User: A proline sits in a helix at the binding site of this target, a DUF6998 domain-containing protein. How do substitutions in a nanobody change its fit there?

The target sequence: MNALKKSGIVRTYNSPVGDYAEWLVSTKMNFKLEKNSKKGYDAWDPETGLKYQIKSRWMHPGKNSRQLNVIRNYEDCQFDYLIAIIFSRDFEVSEAYLIPHDLITKYFPMNTHQNGIVVTVAGDFLKDPEIKDITKLLL

The starting nanobody: QWQLVESGGGLVQAGGSLRLSCTASGFTYIIYMYGWYRQTAGNEREWVAFIFLDGSTYYADSVKGRFTISRDNAKNTVYLQMNSLKPEDTAVYYCAAVDFEEEEASWGQGTPVTVSS

Structure prediction before any mutation:
């Protein structure tokens, strides 16, 4: 286990999987990436001004959880949409969804000890008609 | 599994080349993805290049065409060949690895690169 990373001795705030996901979205959807991690969003569409949080989960061998990393400061409403990406074990886009910010609390509770909300990309949540399947846009 | 050691940094004149190496040790699982990042004082680390297990590579626009990432899976080593270096490439370069067991990356301690004009 990577105890040094969890203790803060080695800073782990950069995630290569997450950085790849952001690159993919910016390239395929023509978004601009936000460099300042404190802004509460990862990318924006210069044509509409809409702001996007990008979260991903890699389904590597031995991993079967579809839970995304926590969305911190969710109540600050600093993004308009969540883009959720599931990568296959071979790092190919298996699924991708466009999720309105305000829809998230309909399905997932606020997590007070993490000061945020945790989204799981599964089940009846994905059947909500406000969610758009955008997988083909990221292929 | 979580010790990465970078080498190959140093001082080089603009237009020159350097080859960075990063060797992973203590890993008991397959490393699916290596990355190179760089950091200047007062800024967040920025992504430079990725290489996946199947050999696919991706580059930041600022280095595309000048830098080449490669990996030797038998040696658990990733390389960054940096050509046509510019003063703005001056940074501490870090390698990162994502292995089977953890989604979070393991990071090296960094190797400084200085490009003089």
């Amino acid at each position: 286990m990577n105890a040094l990373k969890k203790s803060g001795i080695v800073r782990t705030y950069n995630s290569p999987v997450g950085d790849y996901a952001e690159w993919l979205v910016s390239t395929k959807m023509n978004f601009k990436l936000e460099k300042n991690s404190k802004k509460g969003y990862d990318a924006w569409d210069p044509e509409t001004g809409l702001k996007y949080q990008i979260k991903s989960r890699w389904m590597h061998p031995g991993k079967n959880s579809r839970q995304l990393n926590v969305i911190r400061n969710y109540e600050d409403c600093q993004f308009d949409y969540l883009i959720a990406i599931i990568f296959s074990r071979d790092f190919e886009v298996s699924e991708a969804y466009l999720i309105p910010h305000d829809l998230i609390t309909k399905y997932f509770p606020m997590n007070t000890h993490q000061n945020g909300i945790v989204v799981t990309v599964a089940g009846d949540f994905l059947k909500d008609p406000e969610i758009k399947d955008i997988t083909k846009l990221l292929l | 599994q979580w010790q990465l050691v970078e080498s190959g940094g140093g001082l080089v004149q603009a237009g020159g080349s350097l080859r960075l190496s990063c060797t992973a040790s203590g890993f008991t699982y397959i490393i699916y993805m290596y990355g190179w990042y760089r950091q200047t004082a007062g800024n967040e680390r920025e992504w430079v290049a990725f290489i996946f297990l199947d050999g696919s590579t991706y580059y930041a626009d600022s280095v595309k065409g000048r830098f080449t990432i490669s990996r030797d899976n038998a040696k658990n080593t990733v390389y960054l060949q940096m050509n046509s270096l510019k003063p703005e490439d001056t940074a501490v370069y870090y390698c990162a690895a994502v292995d089977f067991e953890e989604e979070e990356a393991s990071w090296g301690q960094g190797t400084p690169v200085t490009v003089s004009s």

Reply: That proline is the target's Pro16. All structures and binding changes here are computed predictions, not experimental observations. Numbering runs sequentially along each chain, not by an antibody scheme. Each mutant is compared with the baseline, the best design so far. At first that is the starting nanobody, which has no reliable predicted position on the target.

User: Is the E102T mutant predicted to bind the target more strongly?

Reply: No, it is predicted to bind more weakly. Threonine replaces the longer, acidic Glu102 in the binder's CDR3 loop. Neither version docks convincingly, so contacts cannot explain the drop.

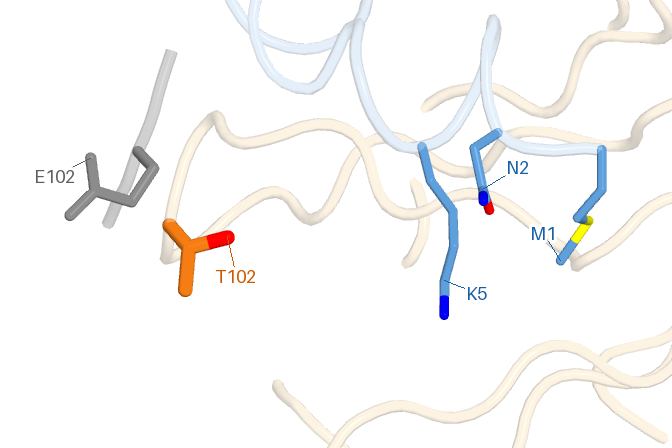
E102T, with the old side chain in gray, the new one in orange, and target residues Met1, Asn2 and Lys5 in blue. Dashes in these pictures mark polar contacts in a single prediction; only those that persist from model to model count as bonds in the text.

User: Can I order E102R without worrying about losing binding?

Reply: Yes, predicted binding holds about steady. With the charge reversed, the binder's Arg102 just grazes the target's Trp58 and His60. That brings no clear benefit, and the starting design remains the baseline.

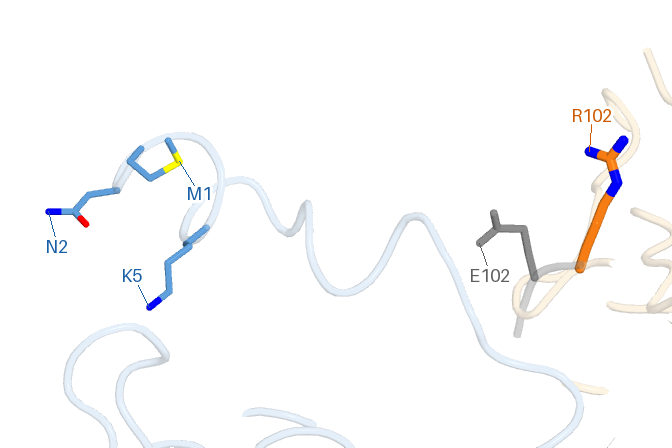
E102R, shown with target residues Met1, Asn2 and Lys5.

User: Categorise F50V with E103K: affinity-enhancing, affinity-reducing or affinity-neutral.

Reply: Affinity-reducing, by prediction. The binder loses an aromatic ring in CDR2 and swaps a negative charge for a positive one in CDR3. Its placement is uncertain before and after, and neither substitution can be blamed alone.

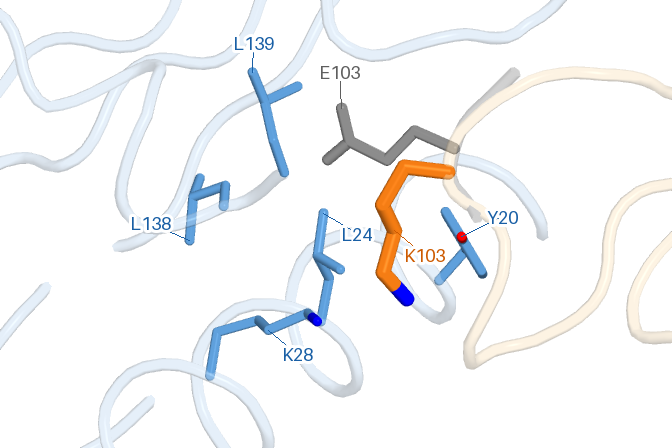
E103K, with the old binder laid onto the new pose and target residues Tyr20, Leu24, Lys28, Leu138 and Leu139 drawn.

User: Pick the word for the D99T mutant's binding: stronger or weaker?

Reply: Stronger, as modelled. The binder now takes a defined position, with Thr99 in CDR3 brushing the target's Trp58. So light a contact hardly explains the gain, which may come from removing aspartate's charge or from threonine steadying the loop. D99T is carried forward as the baseline.

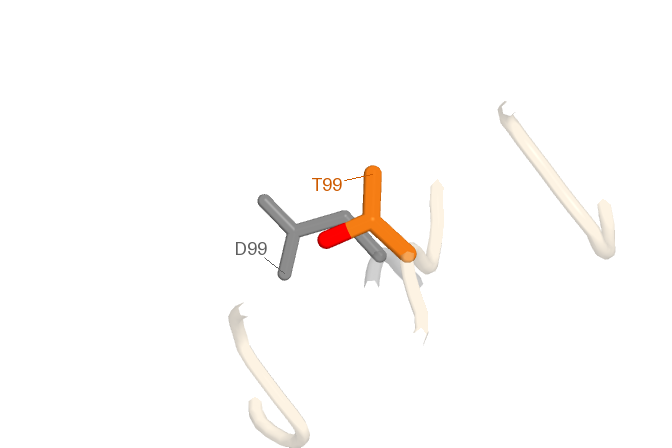
D99T, with no target residue close enough to be drawn.

User: Is Y32E with Y59I likely to harm binding?

Reply: Yes, the predicted harm is large. The binder's Tyr32, in CDR1, rests against the target's Trp58, while Tyr59, in CDR2, only skims the target's Trp23. The mutant has no dependable placement. Trading an aromatic contact for a carboxylate is a plausible cause, but the pair does not isolate it.

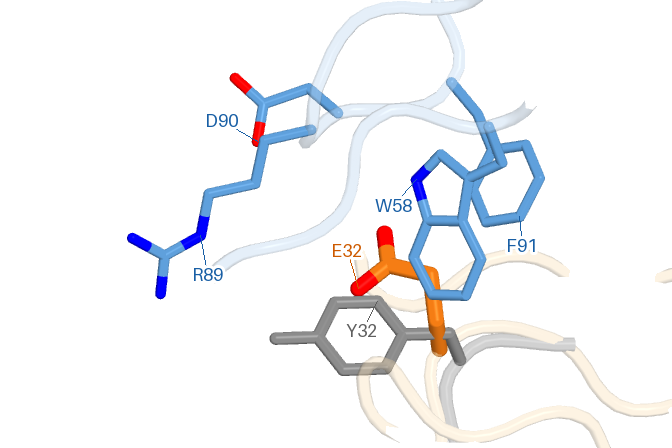
Y32E, shown with target residues Trp58, Arg89, Asp90 and Phe91.

User: Is the baseline with only F50V added predicted to bind more strongly?

Reply: No, predicted binding is far weaker. The binder's Phe50, in CDR2, lies against the target's helical residues Pro16, Asp19 and Tyr20, and with valine no clear complex emerges. Valine is hydrophobic too, but probably too short to cover the surface that the ring spans.

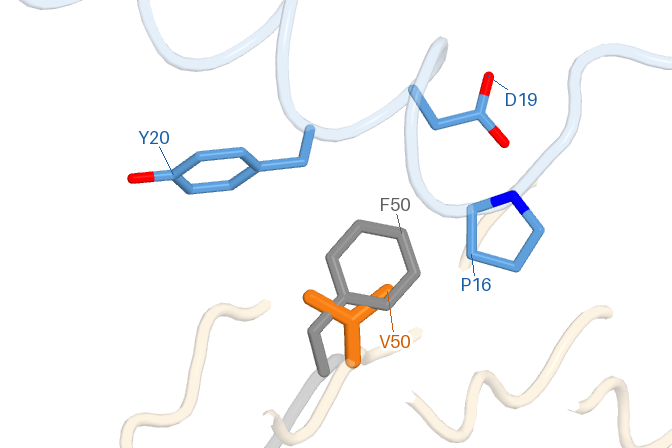
F50V, shown with target residues Pro16, Asp19 and Tyr20.

User: Can I order Y58P with T99S without losing binding?

Reply: Yes, binding is expected to stay about level. In the binder's CDR2, proline keeps Tyr58's contacts with the target's Tyr20 and Trp23, and in CDR3, Ser99 grazes the target's Trp58 as threonine does. Elsewhere, binder Tyr32 meets target Phe91, binder Trp107 meets target Pro16, and a backbone hydrogen bond links binder Arg45 to target Asn14. The extra contacts bring no net gain, so the baseline stays.

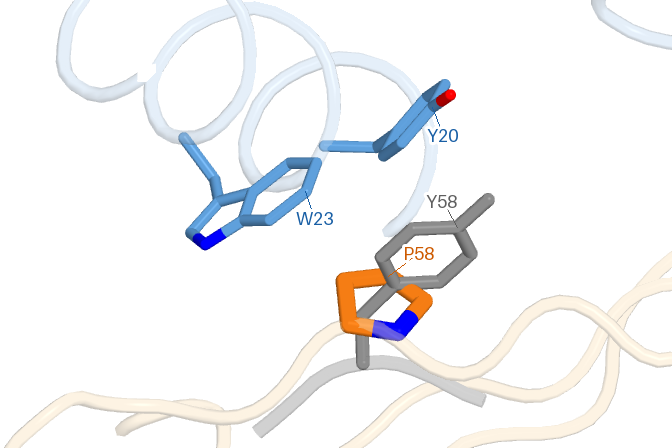
Y58P, shown with target residues Tyr20 and Trp23.

User: How would you categorise the effect of E102S on affinity?

Reply: Neutral, by prediction. The binder's Glu102 has no lasting contact with the target, and the small, uncharged serine only brushes the target's Trp58 and His60. Backbone hydrogen bonds appear from binder Arg45 to target Asn14 and from binder Glu101 to target His60, while binder Glu103 meets target Val17. These changes seem to add little, and the baseline still carries only D99T.

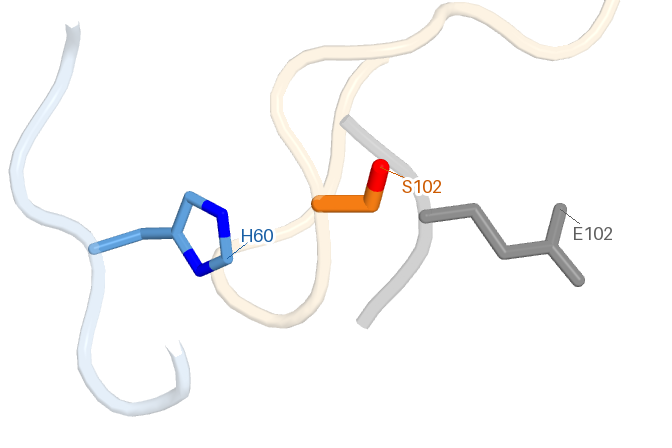
E102S, shown with target residue His60.

User: Stronger or weaker for M33E with F50L?

Reply: Much weaker, as computed. The binder's Met33, in CDR1, and Phe50, in CDR2, both press on the target's Pro16, and the mutant cannot be placed reliably. Glutamate probably suits that nonpolar ring poorly, and leucine may cover too little surface, as valine seems to. Their separate shares are unknown.

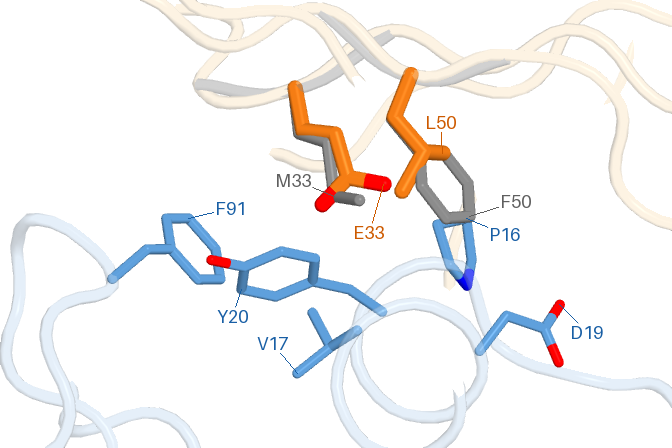
M33E and F50L, laid onto the earlier design's pose, with target residues Pro16, Val17, Asp19, Tyr20 and Phe91.

User: Is F52V likely to be harmful?

Reply: Yes, predicted binding falls sharply. The binder's Phe52, in CDR2, nestles against the target's Tyr20 and Phe91, whereas the valine mutant finds no settled position. A small branched side chain presumably cannot bridge those aromatic rings.

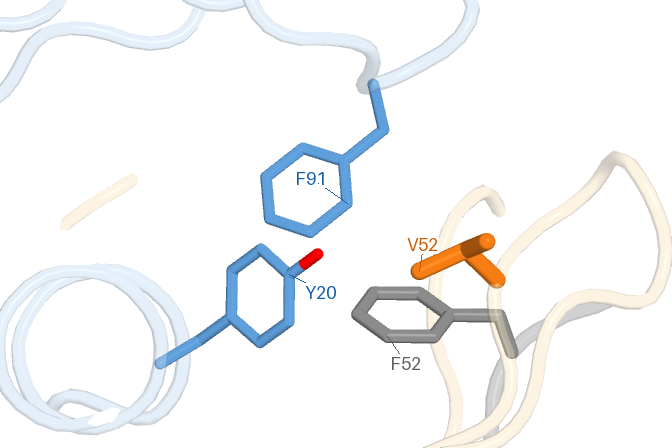
F52V, shown with target residues Tyr20 and Phe91.

User: Is the mutant with V98A and T99S predicted to bind more strongly?

Reply: No, it is predicted to bind more weakly. In CDR3, the binder's Val98 contacts the target's Pro16 and Trp58, and Thr99 grazes that tryptophan. Trimming both leaves the docking uncertain. Because T99S is tolerated alongside Y58P, lost bulk at position 98 is the likelier cause, though unproven.

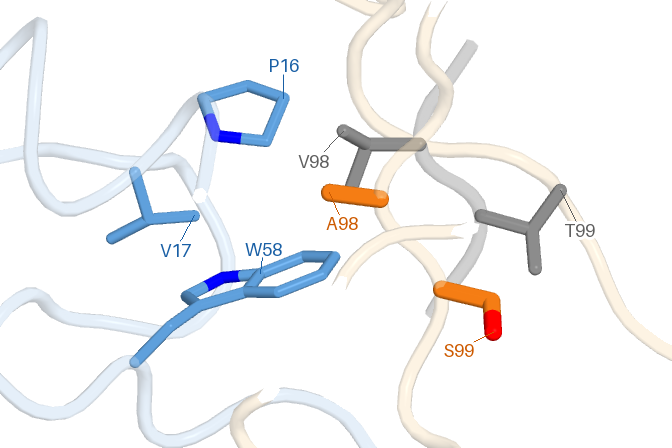
V98A and T99S, shown with target residues Pro16, Val17 and Trp58.

User: Can I order F52L with V98I and expect to keep binding?

Reply: No, binding is expected to drop. Leucine replaces the binder's flat ring against the target's Tyr20 and Phe91, while isoleucine adds bulk by the target's Pro16 and Trp58. No trustworthy arrangement results. Lost aromatic packing, crowding or both could be responsible.

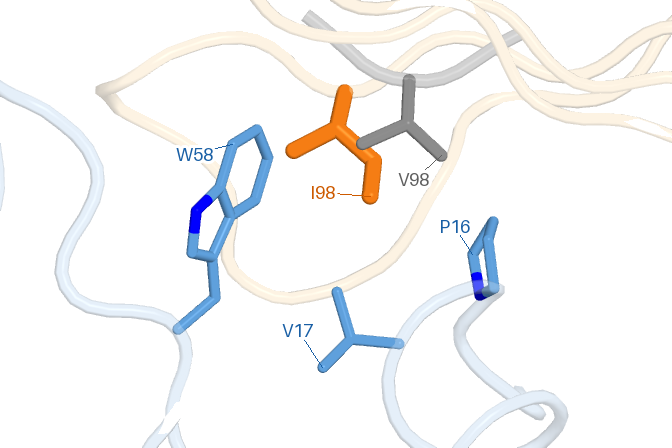
V98I, shown with target residues Pro16, Val17 and Trp58.

User: Categorise A105M: enhancing, reducing or neutral.

Reply: Strongly affinity-reducing, in the prediction. The binder's Ala105, in CDR3, sits against the target's Pro16, and with methionine the complex is no longer well defined. The space probably fits a methyl group but not a long side chain.

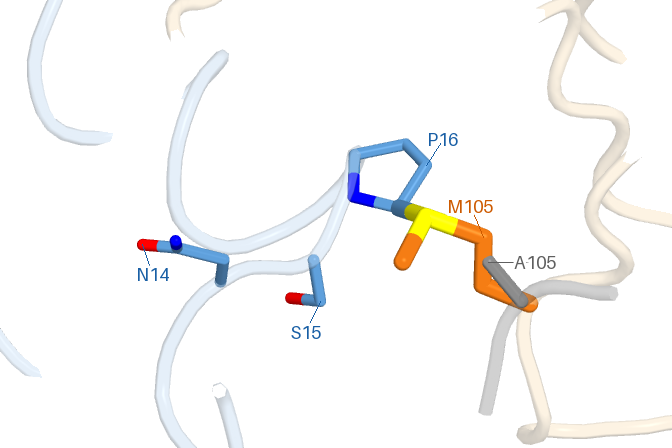
A105M, shown with target residues Asn14, Ser15 and Pro16.

User: Which word fits the F100R mutant's binding, stronger or weaker?

Reply: Stronger, as computed. The binder's Arg100, in CDR3, keeps Phe100's backbone hydrogen bond to the target's His60, and binder Arg45 gains one to target Asn14. The contacts do not readily explain the gain: the new charge lies near the target's like-charged Arg89, and the Asn14 bond also appears in neutral mutants. F100R joins D99T in the baseline.

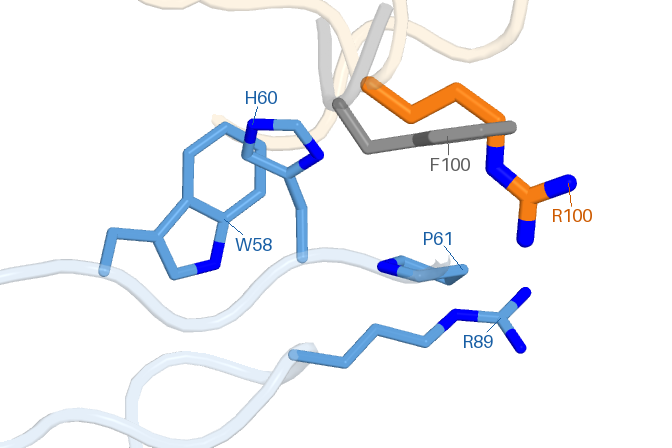
F100R, shown with target residues Trp58, His60, Pro61 and Arg89.

User: Is A96D likely to harm binding?

Reply: Yes, a large loss is predicted. The binder's Ala96, at the base of CDR3, lightly touches the target's Pro16, and the aspartate mutant lacks a credible placement. A larger, charged group may be costly in a spot with little room or water.

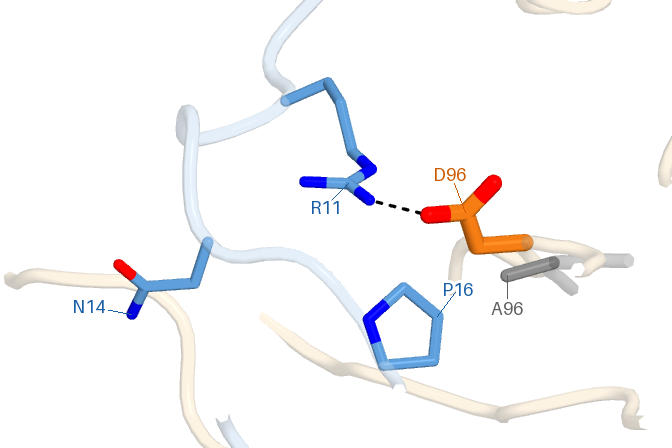
A96D, shown with target residues Arg11, Asn14 and Pro16.

User: Is A96E predicted to bind more strongly than the baseline?

Reply: No, modelled binding is again far weaker. The alanine's light touch on the target's Pro16 gives way to an uncertain complex. Glutamate's extra reach is no remedy, which suggests that this position tolerates acid or added bulk poorly.

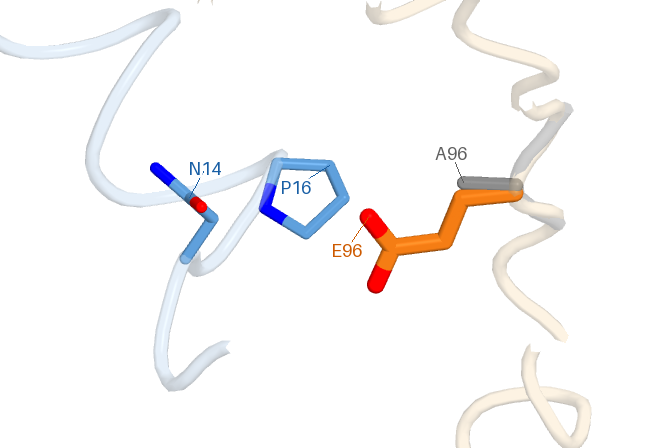
A96E, laid onto the earlier design's pose, with target residues Asn14 and Pro16.

User: Can I order R100V with E102S without losing binding?

Reply: Yes, binding is predicted to improve. In CDR3, the binder's Val100 leans on the target's His60 in place of the backbone hydrogen bond, and the like charge near the target's Arg89 is gone. Ser102, like the glutamate it replaces, makes no persistent contact. Binder Glu103 gains packing against target Trp58 and a hydrogen bond to target His60, while binder Arg45 loses its bond to target Asn14. The earlier neutral result for E102S points toward valine, but that is on a different baseline, so the credit stays with the pair. Both enter the baseline.

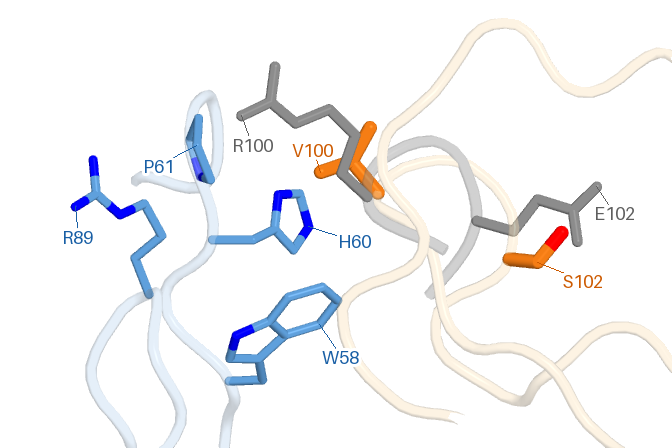
R100V and E102S, shown with target residues Trp58, His60, Pro61 and Arg89.

User: Categorise Y32Q with V100K: enhancing, reducing or neutral.

Reply: Affinity-reducing, by a wide predicted margin. In this baseline the binder's Tyr32 lies against the target's Trp58, Arg89 and Phe91, whereas glutamine reaches only Trp58. Binder Lys100 trades valine's packing on target His60 for a backbone hydrogen bond to it and contact with target Pro61. Binder Glu103 also loses its hydrogen bond to His60 and its salt bridge to the target's Lys63. Since arginine is tolerated at position 100, the missing ring and polar links seem likelier causes than positive charge alone, though neither substitution is isolated.

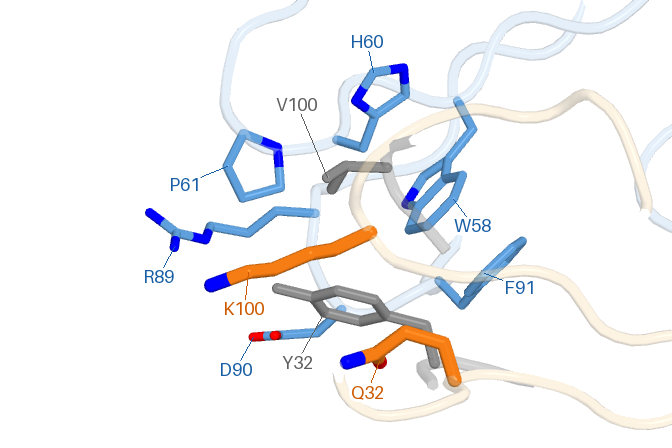
Y32Q and V100K, shown with target residues Trp58, His60, Pro61, Arg89, Asp90 and Phe91.

User: Which design ranks best overall?

Reply: The one carrying D99T, F100V and E102S relative to the start. It is predicted to bind far better than the starting nanobody, with a confidently modelled interface.

Its sequence: QWQLVESGGGLVQAGGSLRLSCTASGFTYIIYMYGWYRQTAGNEREWVAFIFLDGSTYYADSVKGRFTISRDNAKNTVYLQMNSLKPEDTAVYYCAAVTVESEEASWGQGTPVTVSS

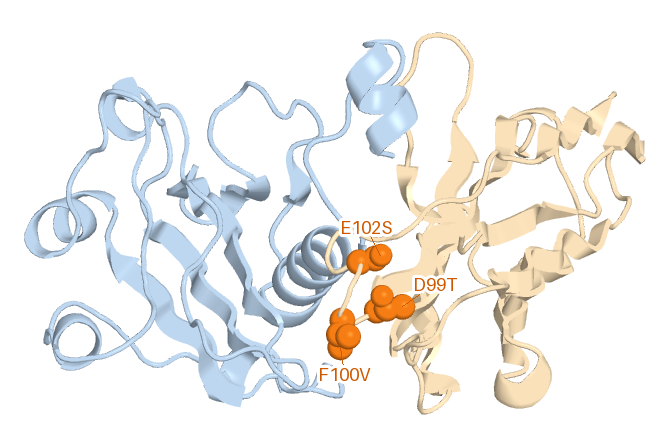
The whole final complex, with the target in pale blue, the binder in pale orange and the side chains of D99T, F100V and E102S as orange spheres.

User: What does this target want from a binder?

Reply: The predictions favor a close, largely nonpolar enclosure for the target's Pro16, built from the binder's Met33, Tyr37, Phe50, Val98, Ala105 and Trp107. Size seems to matter, with a ring favored at position 50, valine at 98, and alanine at 105 and nearby 96.

Around that core they favor aromatic side chains: binder Phe52 against target Tyr20 and Phe91, and binder Tyr32 against target Trp58, Arg89 and Phe91. From the binder's framework, Tyr37 hydrogen-bonds to target Asp19, and Trp47 covers target Asp19 and Trp23. Binder Tyr58 meets target Tyr20 and Trp23, though proline appears acceptable there.

In CDR3 they favor threonine over aspartate at 99, and valine at 100 paired with serine at 102. In that setting the binder's acidic Glu103 forms salt bridges with the target's Arg57 and Lys63. The predictions argue against shrinking the binder's rings at 50 and 52, placing an acid at 96 or putting a long side chain at 105. Less directly, through paired substitutions, they also discourage replacing its Tyr32 or Met33 with glutamate, or Tyr32 with glutamine.